# Designing a minibinder for a ParA family protein, swap by swap

A protein surface built from both strands and helices poses two chemical problems at once. Exposed backbone groups need hydrogen-bond partners in the right geometry, while nonpolar side chains need a complementary shape to shield them from water. A binder has to supply both from a single fold.

Here the surface belongs to a ParA family protein from Acinetobacter baumannii, and the starting design is a 92-residue minibinder. All structures and binding effects below are computed predictions, not experimental measurements.

Target sequence: MKKIVITNEKGGIGKTSVAVHLAHYCYERGMRVLFVDMDKQGNSGFSLSKVAVEIKDTHSLFADIQNFETLDKYFVLFKGNKSLKSLFDPTEQEFKLDKVEEYQRNFKSNIAKANEFFDICIFDTPPTDGPFQRLPLLVSEFALSPFFIG

Starting binder sequence: MPVEDLVPPGSKQLLIIVRLAPSAFDPDDDEDEIDMNIFLLPDGTVLVFRKDPGDEEARDVLESALKLPPDATEDERLGAMTALFAEYFLSQ

Predicted structure:
Amino acid sequence: MKKIVITNEKGGIGKTSVAVHLAHYCYERGMRVLFVDMDKQGNSGFSLSKVAVEIKDTHSLFADIQNFETLDKYFVLFKGNKSLKSLFDPTEQEFKLDKVEEYQRNFKSNIAKANEFFDICIFDTPPTDGPFQRLPLLVSEFALSPFFIG
Amino acid sequence: MPVEDLVPPGSKQLLIIVRLAPSAFDPDDDEDEIDMNIFLLPDGTVLVFRKDPGDEEARDVLESALKLPPDATEDERLGAMTALFAEYFLSQ
Repeated sequence: MKKIVITNEKGGIGKTSVAVHLAHYCYERGMRVLFVDMDKQGNSGFSLSKVAVEIKDTHSLFADIQNFETLDKYFVLFKGNKSLKSLFDPTEQEFKLDKVEEYQRNFKSNIAKANEFFDICIFDTPPTDGPFQRLPLLVSEFALSPFFIG
Repeated sequence: MPVEDLVPPGSKQLLIIVRLAPSAFDPDDDEDEIDMNIFLLPDGTVLVFRKDPGDEEARDVLESALKLPPDATEDERLGAMTALFAEYFLSQ
């Protein structure tokens, strides 16, 4: 499985569009696509819900152990939403410091399990530096950064 | 030679693809490297450069060129640009 992180230099405008277009390109060529929206705003998840065969919450990649064998693997979408806020933000009431290592282990383990089931994994990341940007980078071979030069 | 010297003045860098340091890596090669570089020229031409993987000098090679139609939508332009770099990226 190839893994690519879509990073953002400016407010997510070009980033989400590139991520969505890459996902469509791969799907249309008969590839098994895993798409993971790491942004609590969920913009790429909204754009991809028309083509996704399986839709899950990105929070479950941290909180649960995934079983990819039972899924239709042509296009699996993990949507970002507000449930991501409690995982790593110490200002959240639901935050638990002793769970942080477990969440990171679960994420790495779930992505490793995906290797035998998918051809490509695409991460769309939030513009803010943090675990939701860094963790995809730690497990991926490539990053794509859209930007303009002056 | 910087890749910026291979394009006309007024060209815009649209995106880069970076090869991240491998997790089972050589410590001496732990820096991220630009693998592909995509420019929009003032005349609307899109150029895709890549690094030659066999070249010790890591020279930029022109991989693709596409003239965008003047009436293309932003979505059509992005789809065409994505096809140029994705075909190359996925063949590796």

In the starting model, the binder's first strand runs alongside the target's backbone from Glu141 to Phe147. Its second helix lies against a target helix carrying Val18, His21, Leu22 and Tyr25. Each variant is made from the best design so far and compared with it.

## 1. G79A

Gly79, in the binder's second helix, only grazes the target's His21. What G79A does to predicted binding, relative to the starting design, is essentially nothing.

Alanine generally suits a helix better than glycine, but Ala79 makes the same marginal contact, so its methyl group seems to add little. The swap is not kept.

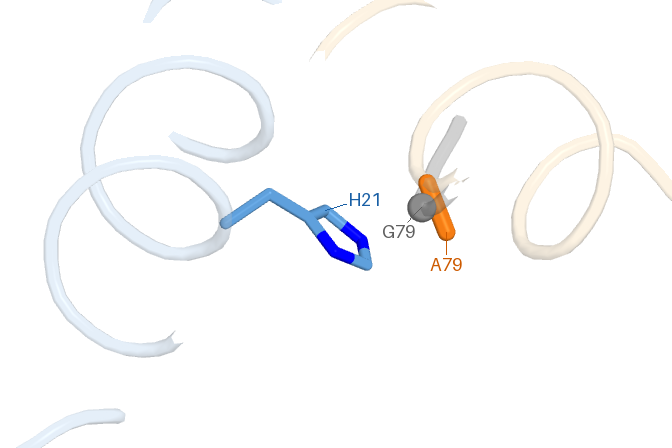
G79A beside the target's His21, with the old side chain in gray, the new one in orange and the target residue in blue. The close-ups each come from a single predicted structure, whose polar contacts are dashed; the text goes by what most predictions agree on, which may be fewer bonds.

## 2. V18W

The binder's Val18, in the first strand, shares a backbone hydrogen bond with the target's Ala143. In the V18W variant, the modelled interaction is preserved.

Trp18 keeps that bond, rests against Ala143 and hydrogen-bonds to the target's Ser145. Elsewhere, the binder's Glu87 engages the target's Tyr25 and Arg29, while binder residues Ile16, Ile17 and Leu90 lose some packing. Gains and losses may cancel, and valine stays.

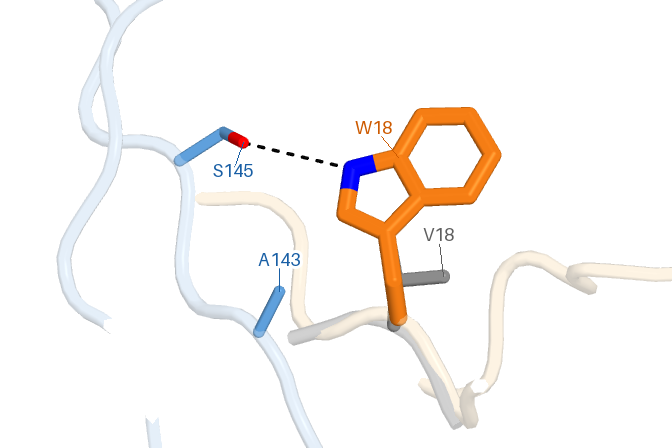
V18W with the target's Ala143 and Ser145.

## 3. L14I

On the same binder strand, Leu14 pairs with the backbone of the target's Phe147 and leans on Phe148. L14I is expected to leave affinity intact.

Ile14 retains the backbone bond but touches the target's Ile149 instead of Phe148. Trading one nonpolar neighbor for another appears to be an even exchange, and the swap is set aside.

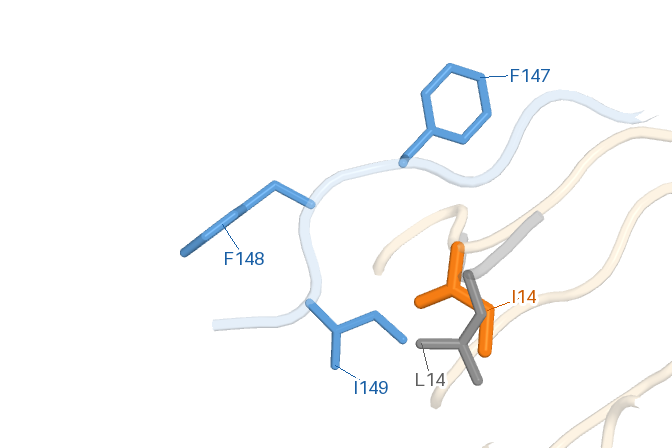
L14I with the target's Phe147, Phe148 and Ile149.

## 4. D75S

Asp75, in the binder's second helix, hydrogen-bonds to the target's His21. With D75S, predicted binding stays put.

The shorter serine loses the bond and hardly reaches the histidine. That bond may be worth little, as is common where water can replace a polar partner. The starting design remains the best so far.

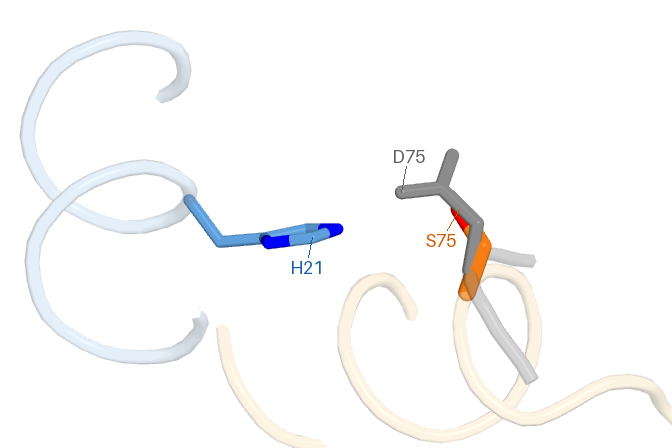
D75S next to the target's His21.

## 5. Q13E+L15V

In the binder's first strand, Gln13 lies against the target's Phe147 and Ile149, and Leu15 against Leu144 and Pro146. The computed verdict on Q13E+L15V is no real effect.

The binder does move. Glu13 pairs with the backbone of the target's Ile149, Val15 replaces Leu14 as the partner of the target's Phe147, and Ile17 replaces Ile16 opposite the target's Ser145. The strand's register, meaning which residues face which, has slipped by one. Because backbone groups repeat along a strand, the new bonds may simply substitute for the old. Neither swap is kept.

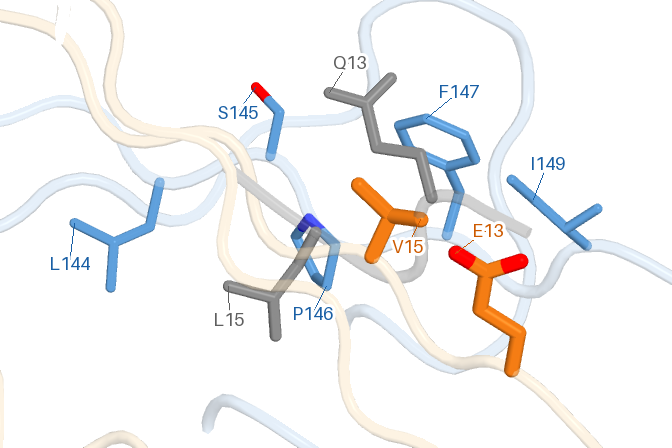
Q13E+L15V along target residues Leu144 to Phe147 and Ile149.

## 6. F39W+E87V

Phe39, in the binder's second strand, has no lasting contact with the target, and Glu87, in its second helix, just brushes the target's Tyr25. What F39W+E87V does to predicted binding is reduce it.

The variant cannot be placed reliably on the target, so there are no contacts to interpret. A bulky tryptophan might strain the fold, and valine is a poor helix former, but the two effects cannot be separated. Both swaps are dropped.

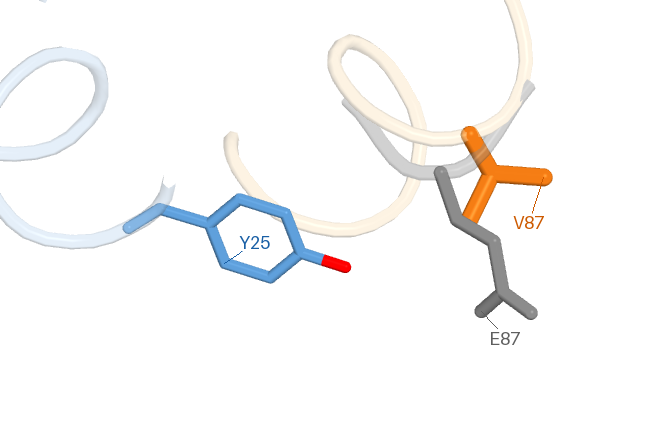
E87V near the target's Tyr25.

## 7. D75A+L78E

The binder's Asp75 and Leu78 both meet the target's His21 from the second helix, one through a hydrogen bond and the other through packing. In the D75A+L78E variant, the modelled interaction is weakened.

No dependable bound arrangement emerges. Since D75S gives up the same hydrogen bond harmlessly, suspicion falls on placing a charge where leucine packed, though L78E is not tested alone. The pair is discarded.

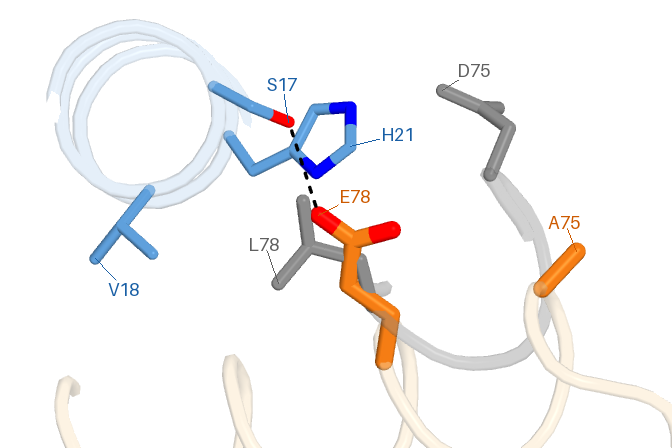
D75A+L78E with the target's Ser17, Val18 and His21.

## 8. A83G+F89Y

Further along that binder helix, Ala83 rests on the target's Tyr25. Phe89 nestles against the target's Lys2, Ile4 and Phe142, and its backbone hydrogen-bonds to Lys2. A83G+F89Y is expected to leave affinity about where it is.

Gly83 scarcely reaches Tyr25, and Tyr89 keeps only the Lys2 bond and the Phe142 packing. New hydrogen bonds from the binder's Asp75 and Glu87 to the target's Ser17 and Tyr25, respectively, may compensate. Neither swap is carried forward.

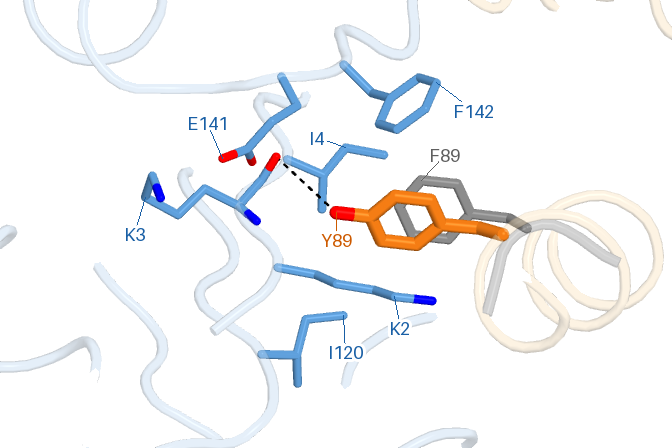
F89Y among target residues including Lys2, Ile4 and Phe142.

## 9. I17L+L78M

Ile17, in the binder's first strand, touches the target's Phe142 and Leu144, while the binder's helical Leu78 sits against the target's His21. With I17L+L78M, predicted binding holds steady.

Leu17 keeps both partners, and Met78 settles on the target's Gly14 and Val18 instead of His21. Both swaps preserve nonpolar character, which probably explains why they are tolerated. The best design so far is unchanged.

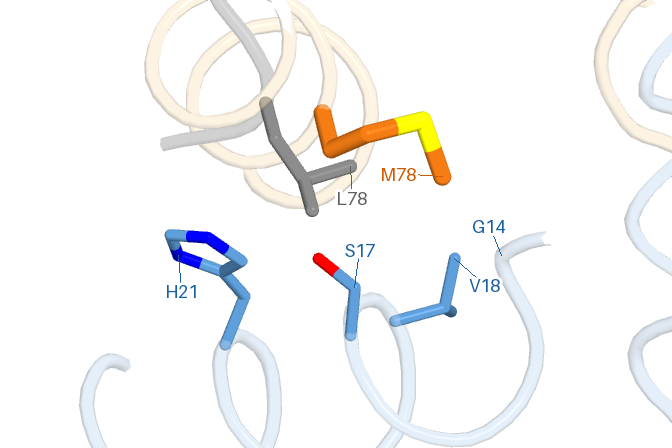
L78M with the target's Gly14, Ser17, Val18 and His21.

## 10. Q92F

Gln92, at the binder's tail, hydrogen-bonds through its backbone to the target's Lys2. For this target, Q92F is predicted to be neutral.

Phe92 retains the bond and adds contact with the target's Phe142. Chain ends are often mobile, which may limit the value of packing there. Glutamine stays.

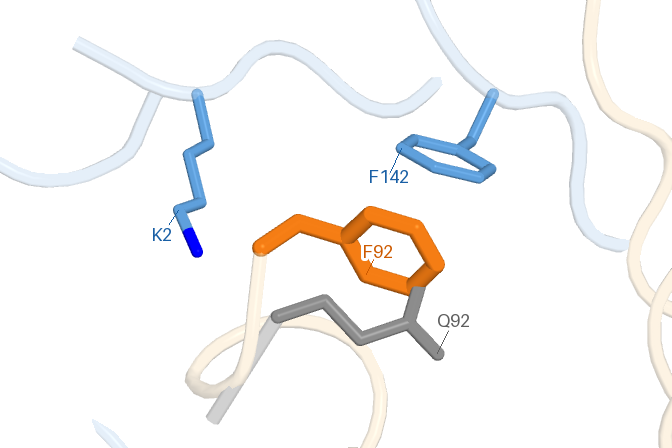
Q92F beside the target's Lys2 and Phe142.

## 11. I16P

Ile16, in the binder's first strand, pairs with the backbone of the target's Ser145 and lies against both Ser145 and Phe147. I16P does essentially nothing to predicted binding.

Proline has no backbone NH to donate and usually disrupts strand pairing. Here the binder repositions: Pro16 meets the target's Phe147 and Phe148, and the binder's Ile17 takes over the Phe147 backbone bond from Leu14. This alternative pairing may absorb the disruption. The swap is not adopted.

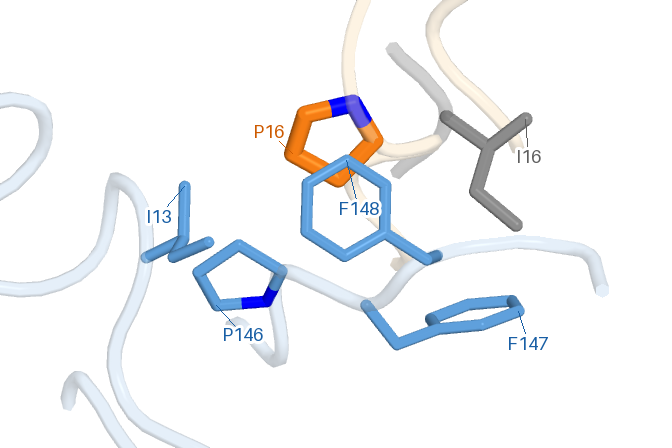
I16P with the target's Ile13, Pro146, Phe147 and Phe148, with the old binder overlaid on the new pose.

## 12. Q13L+I17N

On the same binder strand, Gln13 contacts the target's Phe147 and Ile149, and Ile17 its Phe142 and Leu144. In the Q13L+I17N variant, the computed interaction is weakened.

The model yields no trustworthy placement. A polar asparagine would plausibly suit those greasy partners less well than isoleucine or leucine does, but Q13L could also contribute. Both swaps are left behind.

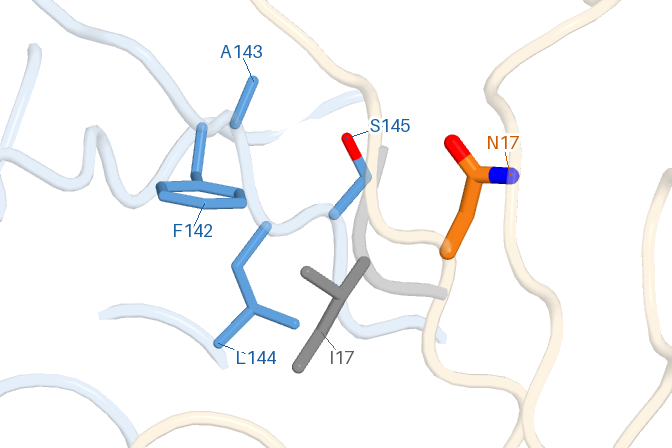
I17N with target residues Phe142 to Ser145.

## 13. E33R

Glu33 sits in a binder loop and makes no consistent contact with the target. E33R is expected to raise affinity.

Arg33 makes no such contact either. Elsewhere, the binder's Leu78 gains packing with the target's Val18, and its Gln92 loses the bond to the target's Lys2. These small changes do not explain the gain, though reversing a charge could affect the loop or longer-range electrostatics. E33R becomes the best design so far.

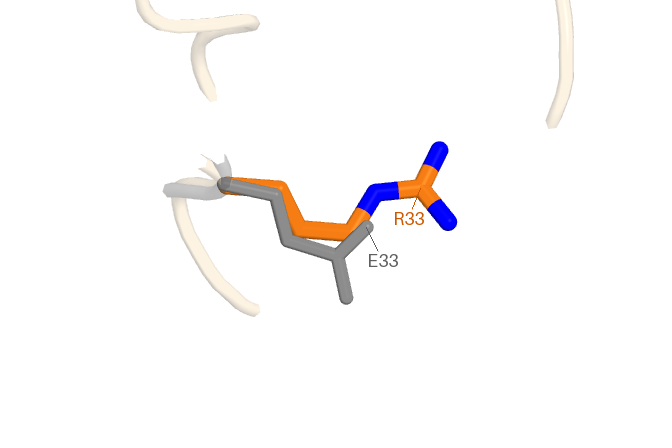
E33R, with no target residue near enough to show.

## 14. E87M

In the design carrying E33R, the binder's Glu87 only skims the target's Tyr25 from the second helix. With E87M, predicted binding goes down.

Met87 engages Tyr25 no better. The binder's Leu78 and Thr82 lose contacts, while its Phe85 and Gln92 gain some. Glutamate may be preferred because it can form polar interactions with the target's Tyr25 and Arg29, as in variant 2. That would also fit the decline in the variant containing E87V. Glu87 stays.

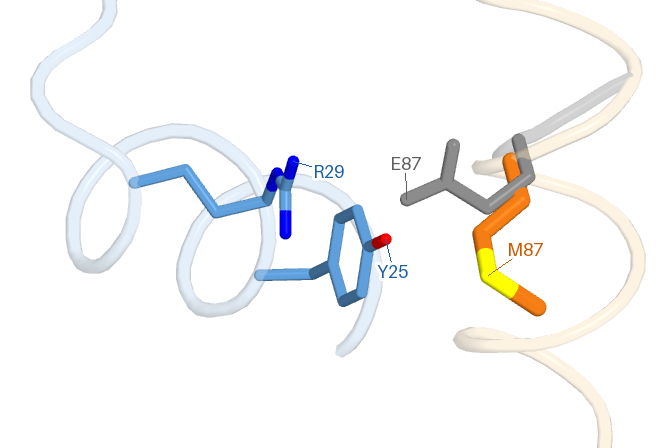
E87M with the target's Tyr25 and Arg29.

## 15. A24V+A86L

Ala24, in the binder's first helix, has no regular target partner, while Ala86, in the second, sits against the target's Tyr25. The prediction for A24V+A86L is strongly unfavorable.

Val24 still has no partner. Leu86 reaches the target's Leu22, Tyr25 and Cys26, but the binder's Ile16 and Gln92 lose packing. Leucine may crowd a space suited to alanine, or valine may unsettle the first helix, and neither swap is tested separately. Both are dropped.

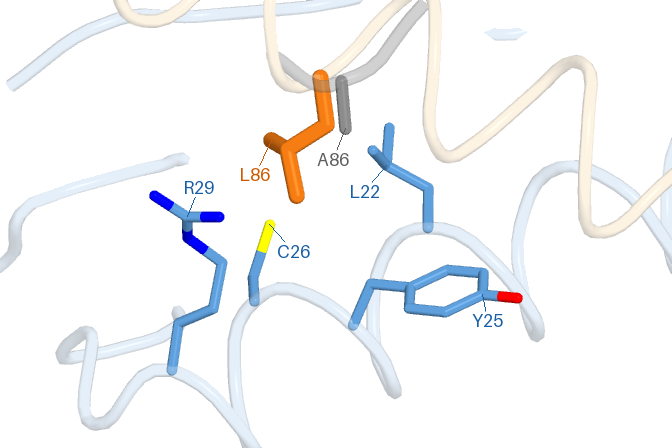
A86L with the target's Leu22, Tyr25, Cys26 and Arg29.

## 16. D60L+L66G

Asp60 lies in the binder's fourth strand and Leu66 in a loop, neither in sustained contact with the target. What D60L+L66G does to predicted binding, relative to the E33R design, is improve it greatly.

The new residues also stay off the interface, yet the binder shifts. Its Lys12 meets the target's Gly150, its Gln13 pairs with the backbone of the target's Ile149, and its Leu14 releases the target's Phe147. The swaps may alter how the fold presents the first strand, though neither can be credited alone. Variant 5 slips similarly without benefit, so the new register is not a full explanation. Both swaps are kept.

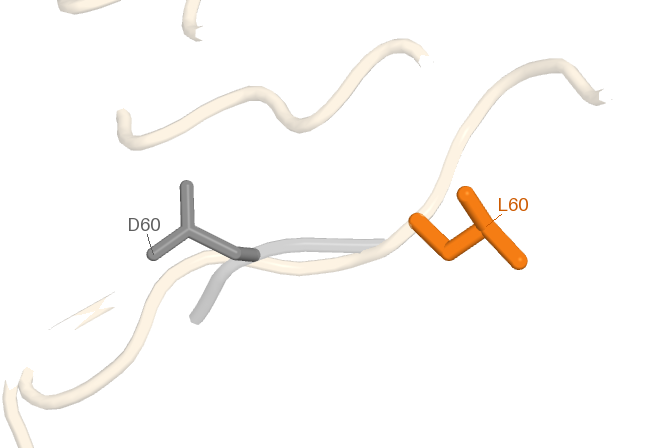
D60L, with the old binder overlaid on the new pose and no target residue near enough to show.

## What this target wants from a binder

The best design overall is E33R+D60L+L66G. It is predicted to bind far better than the starting design, and its interface is modelled with confidence.

Final binder sequence: MPVEDLVPPGSKQLLIIVRLAPSAFDPDDDEDRIDMNIFLLPDGTVLVFRKDPGDEEARLVLESAGKLPPDATEDERLGAMTALFAEYFLSQ

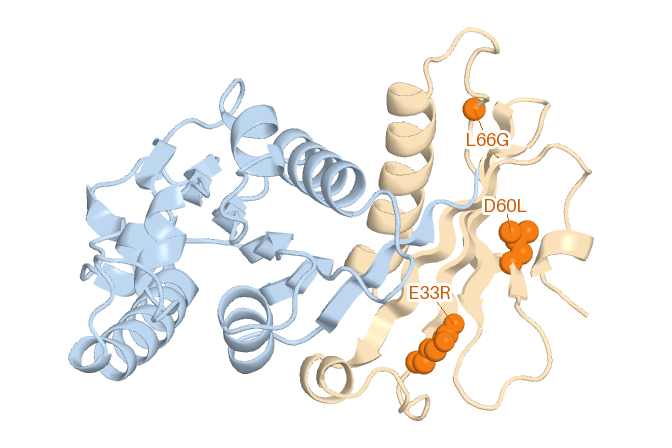
The final complex, with the target in pale blue, the binder in pale orange and the changed side chains as orange spheres.

The predictions favor a binder strand that pairs with the target's backbone. In the final model, binder residues Gln13, Leu15, Ile17 and Arg19 bond to the target's Ile149, Phe147, Ser145 and Ala143, respectively, and Ala21 extends the run to the target's Glu141. Nonpolar side chains at binder positions 14 to 18 and 20 cover the target's Phe142, Leu144 and Pro146 to Phe148. Arg19 adds a salt bridge to the target's Glu9, and the binder's Ala24 and Phe25 meet the target's Leu137.

They also favor a closely fitting, largely nonpolar face on the binder's second helix. Leu78 and Thr82 lie along the target helix, small alanines at 83 and 86 join Leu90 against the target's Tyr25, and the aromatic Phe85 and Phe89 cover its Leu144. At binder position 87, glutamate fares better than methionine.

The predictions argue against a charge at binder position 78, a polar residue at 17 and extra bulk at 24, 39 or 86, although each warning comes from a paired swap. No swap at a contacting position improves predicted binding here. The gains come with Arg33 and the Leu60 and Gly66 pair, which suggests that the fold behind the interface deserves as much attention as the contacts themselves.